# Side-chain changes in a minibinder against an actinomycete carrier protein

The target was a carrier domain-containing protein from Actinomycetes, and the sequence used may represent just one of its domains.

Target sequence: MNRQTIVEALETALTDVLERPVTGLSGEVRLFDDLHLDSTTMLEMLMALENSIGLVVDPEELEADDFVSVDTFTTFALSSLGGQVPA

Starting binder, 73 residues: PSLYDRLKARIKPSLDVAKRRHGISARKIEKAYREVVEAIEEILRADPGISESDARRKVAFAGAVALRRAVRQ

This is the structural model for those sequences.
């Protein structure tokens, strides 16, 4: 799994969850400040990513700093998925 | 009203949206609510100078974690 694939999955999940087009995300985009996520939409985003790319995260392993920006989230997701067999 | 009071007031409406969308029981929502209130207390204790914007982000995150637990049970 590479970063571009994760960003594309994120855009798809956010488009579905926010019910508006989300495309062309740069790493600097802030999930809460710029995309206006709340507790419910954040939950729904994580559920969608679990279904699409297999990102399964133990709630006890999540940190608020992993959800600051697209770049911080995709870095976290790469690390989490890298612990899983890619094939 | 204090920052604590403002943050706490935002929890219930946010959790009620998830309750409706995902069919979460009232008991599980009550548990999630208590978890987020405890998180607010910890957030404010850990960083007494936290901005309201950063506090709101961390509280929203705590809410998402609590909801994920409620949905998975």
């Amino acid at each position: 799994m590479n970063r571009q694939t994760i960003v594309e999955a994120l855009e798809t999940a956010l488009t579905d969850v926010l019910e508006r087009p989300v495309t062309g995300l740069s790493g600097e985009v802030r999930l809460f400040d710029d995309l206006h996520l709340d507790s419910t939409t954040m939950l729904e985003m994580l559920m969608a990513l679990e279904n699409s790319i297999g990102l399964v995260v133990d709630p006890e392993e999540l940190e608020a700093d992993d959800f600051v920006s697209v770049d911080t989230f995709t870095t976290f997701a790469l690390s989490s998925l890298g612990g899983q067999v890619p094939a | 009203p204090s920052l604590y009071d403002r943050l706490k007031a935002r929890i219930k409406p946010s959790l009620d949206v998830a309750k409706r969308r995902h069919g979460i029981s009232a008991r599980k929502i009550e548990k999630a609510y208590r978890e987020v209130v405890e998180a607010i207390e910890e957030i404010l204790r850990a960083d007494p100078g936290i901005s309201e914007s950063d506090a709101r982000r961390k509280v929203a995150f705590a809410g998402a974690v609590a909801l994920r637990r409620a949905v998975r049970q």

The site on the target combined helices and loops. It offered nonpolar side chains (F32, M42, L43, P59, L62 and F67), two small hydroxyl-bearing residues (S39 and T40) and several acids (D33, D38, E44, E50 and E60). The binder faced it with helices 1 and 3.

All structures and outcomes here were computed predictions, and none was tested by experiment. Each variant was built on the best design so far and compared with it, and its changes were carried forward only if it ranked higher.

## R21K

Once R21K was introduced, the predicted interaction between binder and target persisted essentially unaltered. On helix 1, arginine and lysine each formed a salt bridge with target E44, which suggested that either positive group could serve. The starting design remained the best so far.

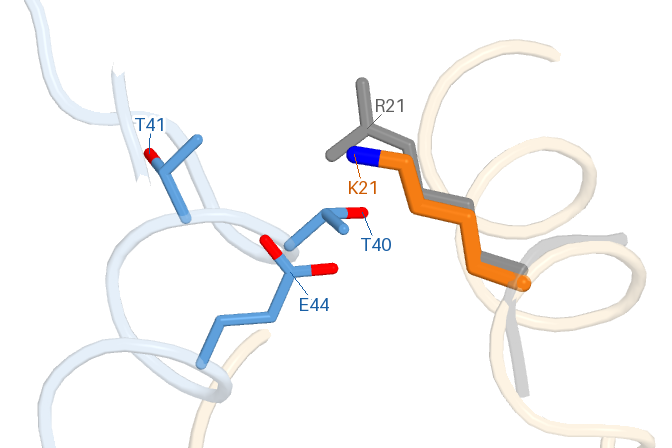
R21K near target T40, T41 and E44, with the old side chain in gray, the new one in orange and target residues in blue. These views use one predicted model apiece and draw its polar contacts as dashes; a bond that most other predictions lack is treated as absent in the text.

## F61Y and R68F

The variant with F61Y and R68F was predicted to bind about as strongly, and was not kept. Both positions lay on helix 3. Tyrosine retained most of F61's packing, giving up target M42 but hydrogen-bonding to the backbone of target L62. F68 still touched target L43 and P59 and added L46, while the hydrogen bond to the target's V57 backbone passed from binder R68 to R72. These exchanges may have balanced out.

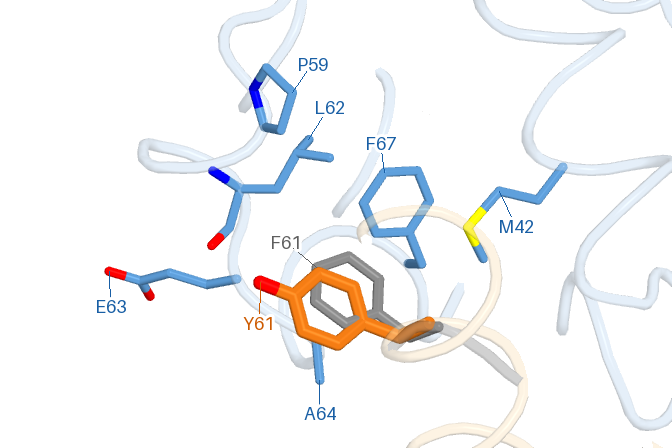
F61Y among target M42, L62, E63, A64 and F67.

## G63L and L67F

Together, the G63L and L67F changes severely hurt predicted binding and were dropped. On helix 3, G63 had only grazed target S39, while L67 had rested against S39 and L43. The variant could not be placed reliably on the target, so its contacts were unknown. Crowding was a plausible cause, but neither change could be singled out.

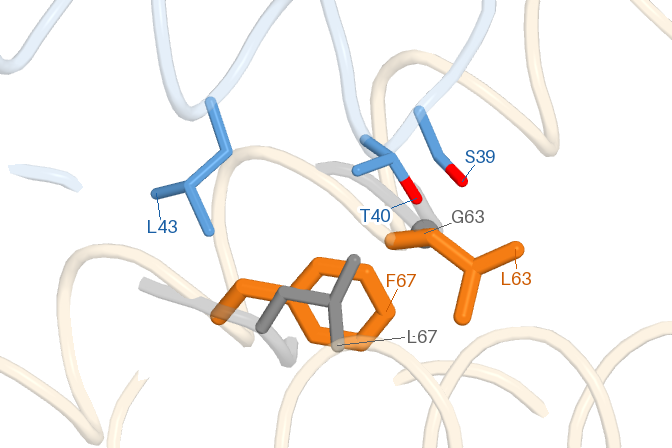
G63L and L67F with target S39, T40 and L43.

## A18Q

For A18Q, the model expected binding to fall sharply. Both side chains at this helix 1 position lay against target T40, but with glutamine present, binder H22 lost its packing against target E44. The longer side chain may have disturbed a close fit, although this small difference hardly explained so large a drop. Alanine stayed.

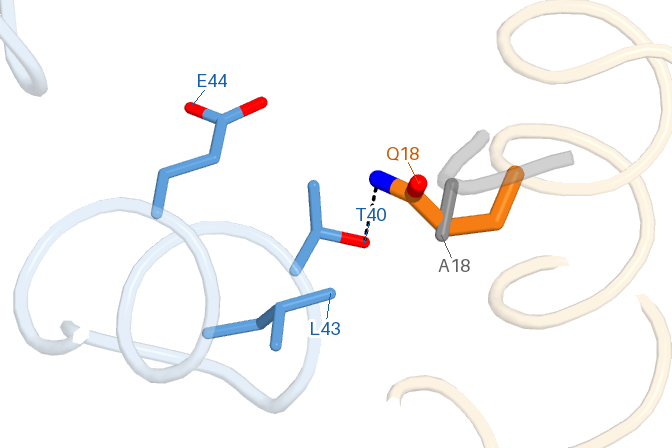
A18Q beside target T40, L43 and E44.

## R57Y and F61Y

Once R57Y and F61Y were introduced, the modelled interaction weakened greatly, and the pair was discarded. On helix 3, R57 had touched target F32 and hydrogen-bonded to the backbone of target A64, while sitting near the like-charged R30. Y57 added packing and hydrogen bonds with target F67 and V68. Y61 bonded to the backbone of target L62 and E63 but lost M42.

The contacts did not explain the loss. Because F61Y had been tolerated alongside R68F, suspicion fell on R57Y or on the two tyrosines together.

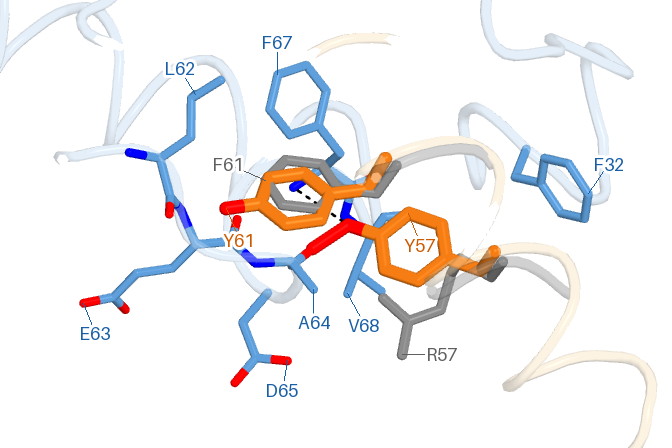
R57Y and F61Y against target F32, L62, E63, A64, F67 and V68.

## R68G

The R68G variant probably bound about as strongly, according to the model. Arginine had lain across target L43 and P59 and hydrogen-bonded to the V57 backbone, whereas glycine scarcely reached L43. A long, flexible side chain pays a price for being held still, so its contacts may have yielded little net benefit. The change was not carried forward.

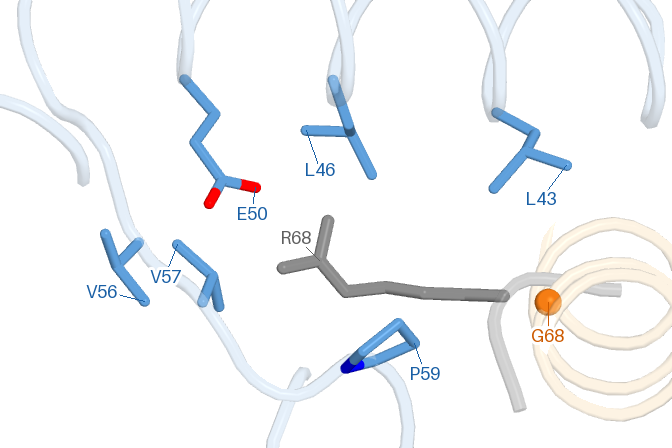
R68G near target L43, E50, V57 and P59.

## R57M and F61D

The combination of R57M and F61D hurt predicted binding and was set aside. M57 packed against target F32, A64 and V68 without arginine's hydrogen bond. D61 still met target M42 and F67 but lost L62, E63 and A64. Replacing an aromatic ring with a charge among nonpolar groups is usually costly, though this variant did not separate the two changes.

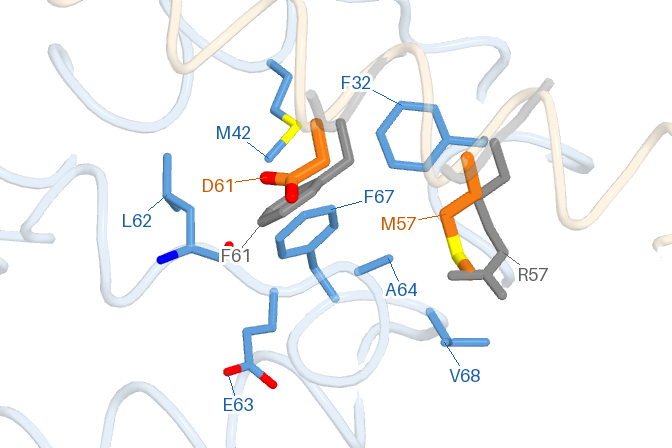
R57M and F61D with target F32, M42, L62, A64, F67 and V68.

## R69H

For R69H, the model expected binding to hold. On helix 3, R69 had packed against target P59 and formed a salt bridge with E60, while histidine merely brushed P59. The bridge apparently added little, as is common where water competes for the charges. With nothing gained, R69 remained.

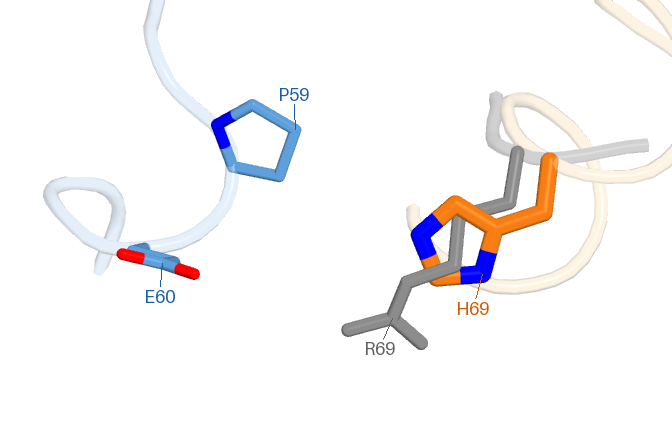
R69H beside target P59 and E60.

## A18N

Once A18N was introduced, the predicted interaction weakened. Asparagine kept alanine's contact with target T40 and added a hydrogen bond to it. However, binder H22 lost both its bond and its packing with target E44, and binder L67 came away from target S39. As with glutamine, a larger side chain seemed to unsettle other contacts, and A18 was retained.

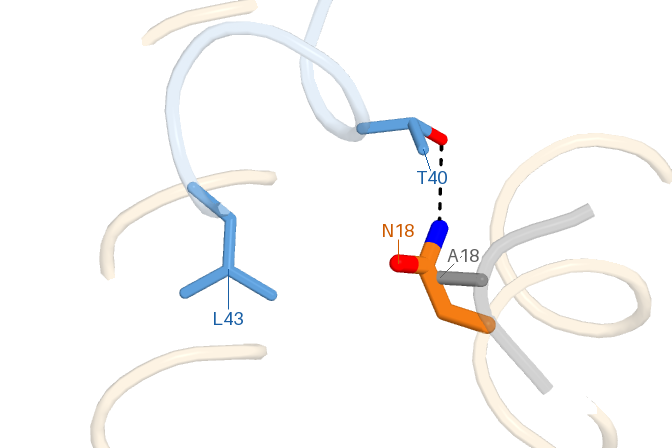
A18N next to target T40 and L43.

## A60W

The A60W variant was predicted to bind more strongly. On helix 3, alanine had touched target F32 and hydrogen-bonded through its own backbone to S39. Tryptophan kept both contacts and extended its packing to target D38 and S39, probably covering surface that a methyl group could not reach. Elsewhere, binder S14 gained a hydrogen bond to target D38, and binder R56 a salt bridge with target D33. This became the best design so far.

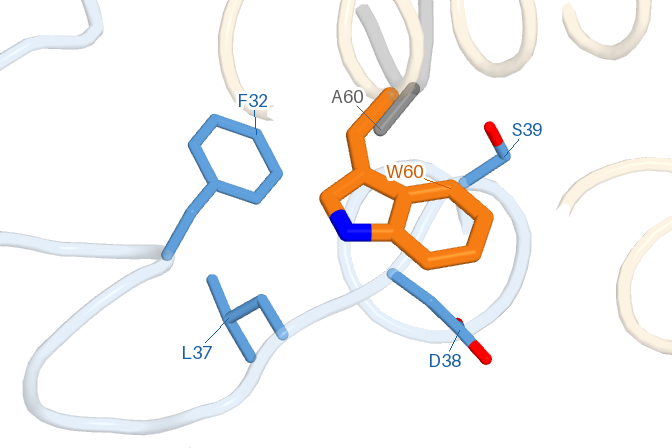
A60W against target F32, L37, D38 and S39.

## G63K

The G63K change badly hurt predicted binding. Lysine pressed against target S39, which glycine had hardly touched, and binder W60 gained contacts with target L37 and M42. Meanwhile, binder S14 lost hydrogen bonds to target D38 and T40. A side chain here may have wedged the partners out of alignment, a reading consistent with the earlier variant containing G63L. Glycine stayed.

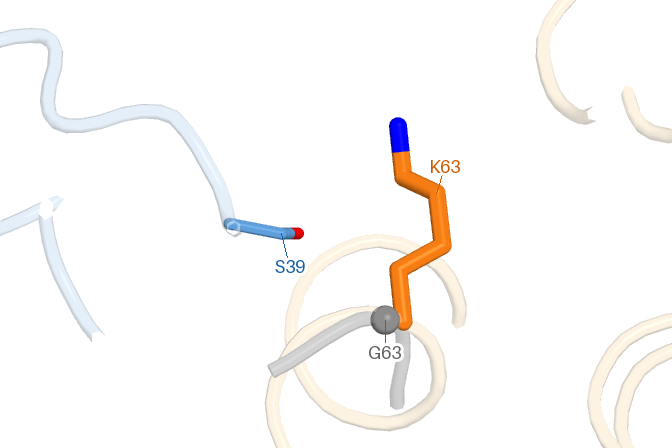
G63K beside target S39.

## L67V

For L67V, the model expected binding to fall steeply. Leucine had rested on target S39 and L43, but the valine variant gave no trustworthy arrangement of the complex. Valine is shorter and less favorable in a helix, and either property could have mattered. Being nonpolar was apparently not enough, and L67 was kept.

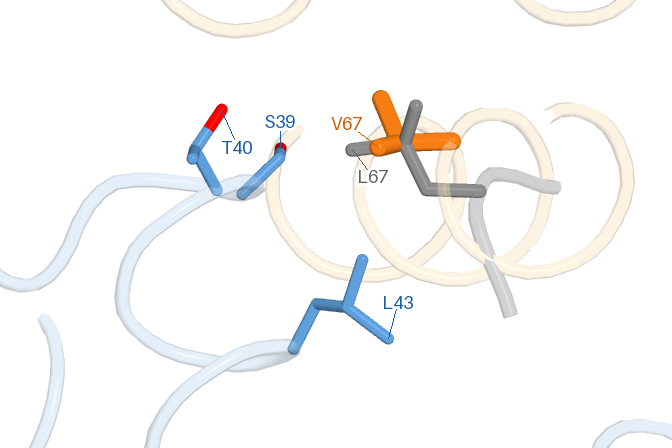
L67V with target S39, T40 and L43.

## S14Q

Once S14Q was introduced, the modelled interaction strengthened. On helix 1, the serine side chain had hydrogen-bonded to target D38 and T40. Glutamine instead bonded to both the side chain and backbone of target S39 and packed against D38 and S39, while its own backbone still bonded to T40. The longer amide seemed to suit this polar patch, even though binder W60 lost its packing with S39 and binder D54 its salt bridge with target R30. S14Q joined A60W in the best design so far.

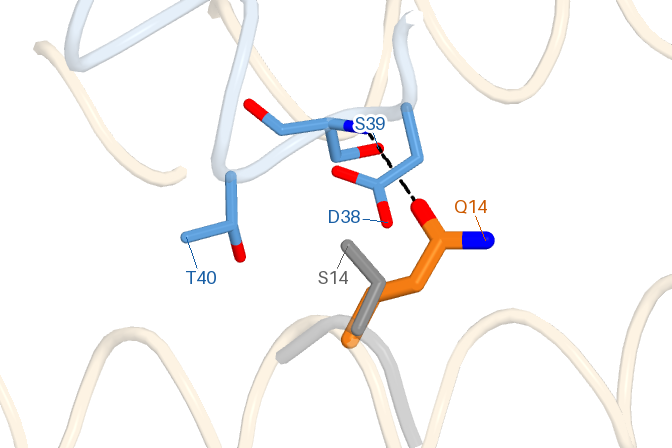
S14Q facing target D38, S39 and T40.

## W60N

The W60N variant was predicted to bind less strongly. Asparagine preserved the contact with target F32 and the backbone bond to S39, but no longer covered D38. Binder R56 lost its bridge to target D33, and binder R57 its links to target A64 and D65. Asparagine and alanine had now both ranked below tryptophan, suggesting that the broad ring mattered. W60 stayed.

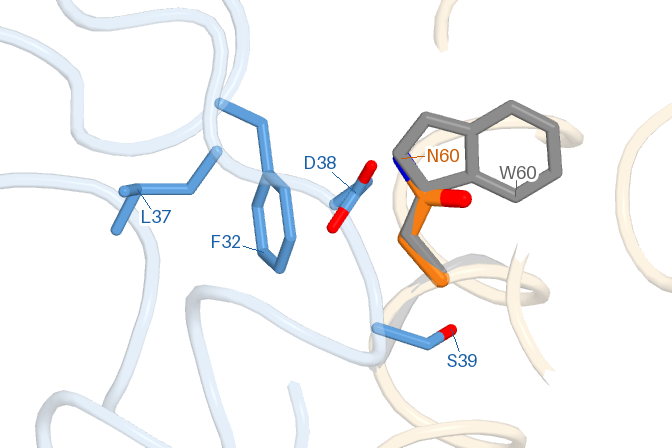
W60N near target F32, L37, D38 and S39.

## R57A and A64G

The paired R57A and A64G changes helped predicted binding. Both shortened side chains on the binder's helix 3. A57 kept only the contact with target F32, giving up arginine's links to target A64, D65 and V68. G64 only skimmed target S39 and M42, against which alanine had packed. Binder F61 regained contact with target M42, while binder R68 lost a salt bridge with target E50.

Less bulk may have let the helix settle more comfortably, but neither change was tested alone. Both entered the best design so far.

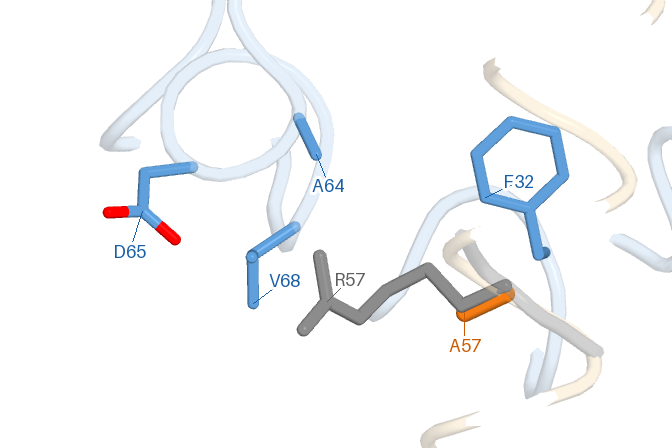
R57A with target F32, A64, D65 and V68.

## Q14E

For Q14E, the model expected binding to fall. Glutamate kept the backbone bond to target T40, but lost glutamine's hydrogen bonds to S39 and placed a negative charge beside target D38. The two side chains are nearly the same shape, so repulsion and the missing amide donor were the likely causes. Q14 was retained.

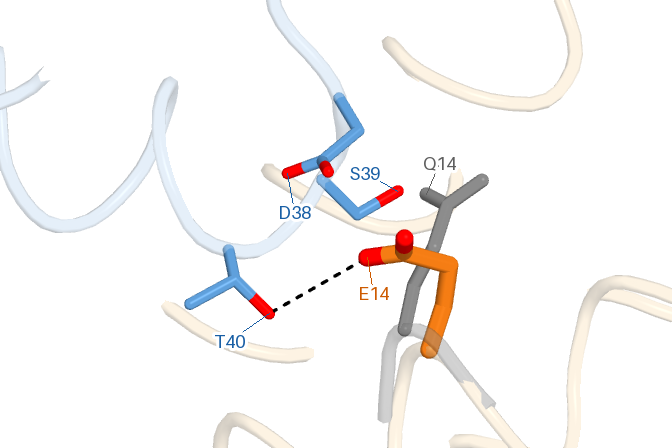
Q14E beside target D38, S39 and T40.

## R21K, revisited

Once R21K was introduced into the best design so far, the predicted interaction was again about the same. Lysine reproduced arginine's salt bridge with target E44, so the two still appeared interchangeable despite the changes elsewhere. R21 remained.

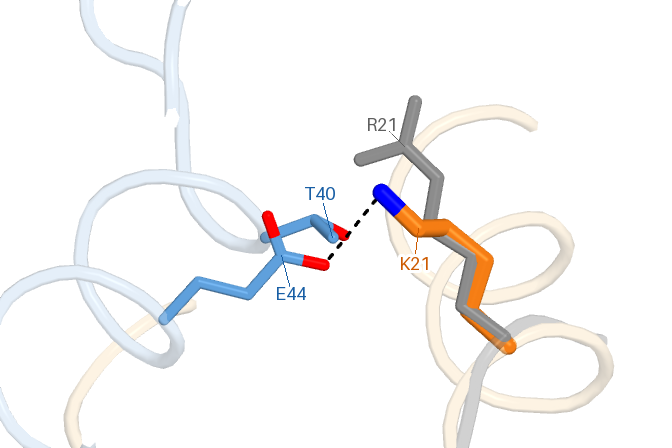
R21K next to target T40 and E44.

## R72F

The R72F variant probably bound about as strongly, by the model's estimate. At the end of helix 3, R72 by now made only glancing contact with target E60. Phenylalanine lay against target D58 and P59, and binder R68 recovered its bridge to target E50. These additions, perhaps too peripheral, brought no clear benefit, and the change was not kept.

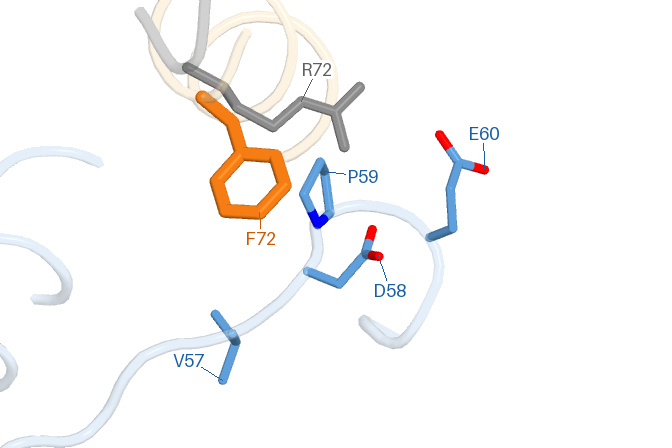
R72F alongside target V57, D58, P59 and E60.

## H22Y

The H22Y change was neutral for predicted binding. Like histidine, tyrosine on helix 1 hydrogen-bonded to target E44 and packed against E44 and M47, and it also reached L43. Either polar ring seemed able to fill the role, and H22 stayed.

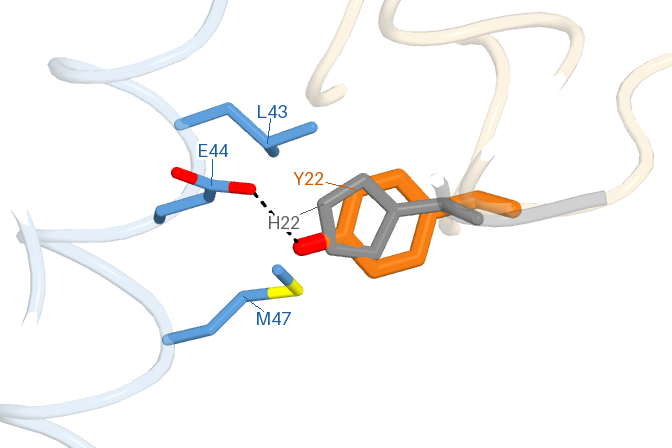
H22Y against target L43, E44 and M47.

## The final design

The best design overall carried S14Q, R57A, A60W and A64G. It was predicted to bind far better than the starting design, and its interface was modelled with confidence.

Final sequence: PSLYDRLKARIKPQLDVAKRRHGISARKIEKAYREVVEAIEEILRADPGISESDARAKVWFAGGVALRRAVRQ

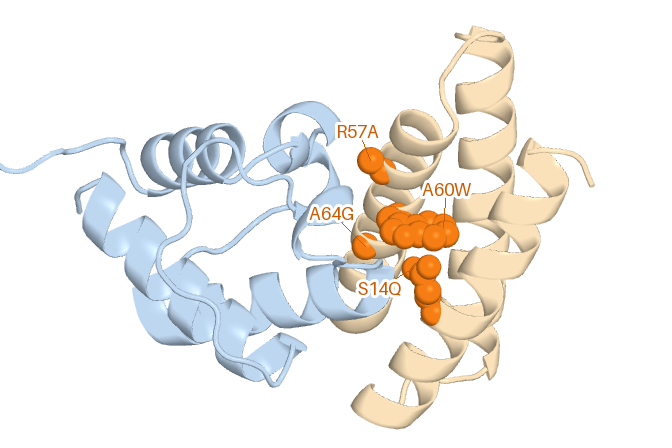
The whole final complex, with the target in pale blue, the binder in pale orange and the side chains that differ from the start as orange spheres.

## What this target wants from a binder

The predictions favored large nonpolar side chains at selected points on helix 3: tryptophan at binder position 60, over target F32 and D38, and leucine at 67, against target S39 and L43. Binder F61 packed broadly among target F32, M42, L62 and F67, although it was never changed alone. On helix 1, they favored a neutral glutamine at 14 that could hydrogen-bond to target S39. Target E44 was served about equally by arginine or lysine at binder position 21 and by histidine or tyrosine at 22.

Around these contacts, the predictions favored small binder residues: alanine at 18, glycine at 63 and, as a pair, alanine at 57 with glycine at 64. Positions 68, 69 and 72 tolerated the replacements tried.

The changes to avoid, by the same predictions, were added bulk at binder positions 18 or 63, a negative charge at 14, a small residue at 60 and valine at 67, along with the pairs R57Y with F61Y and R57M with F61D. Extra hydrogen bonds alone were a poor guide, since several variants gained them at the changed position and were still predicted to bind less strongly.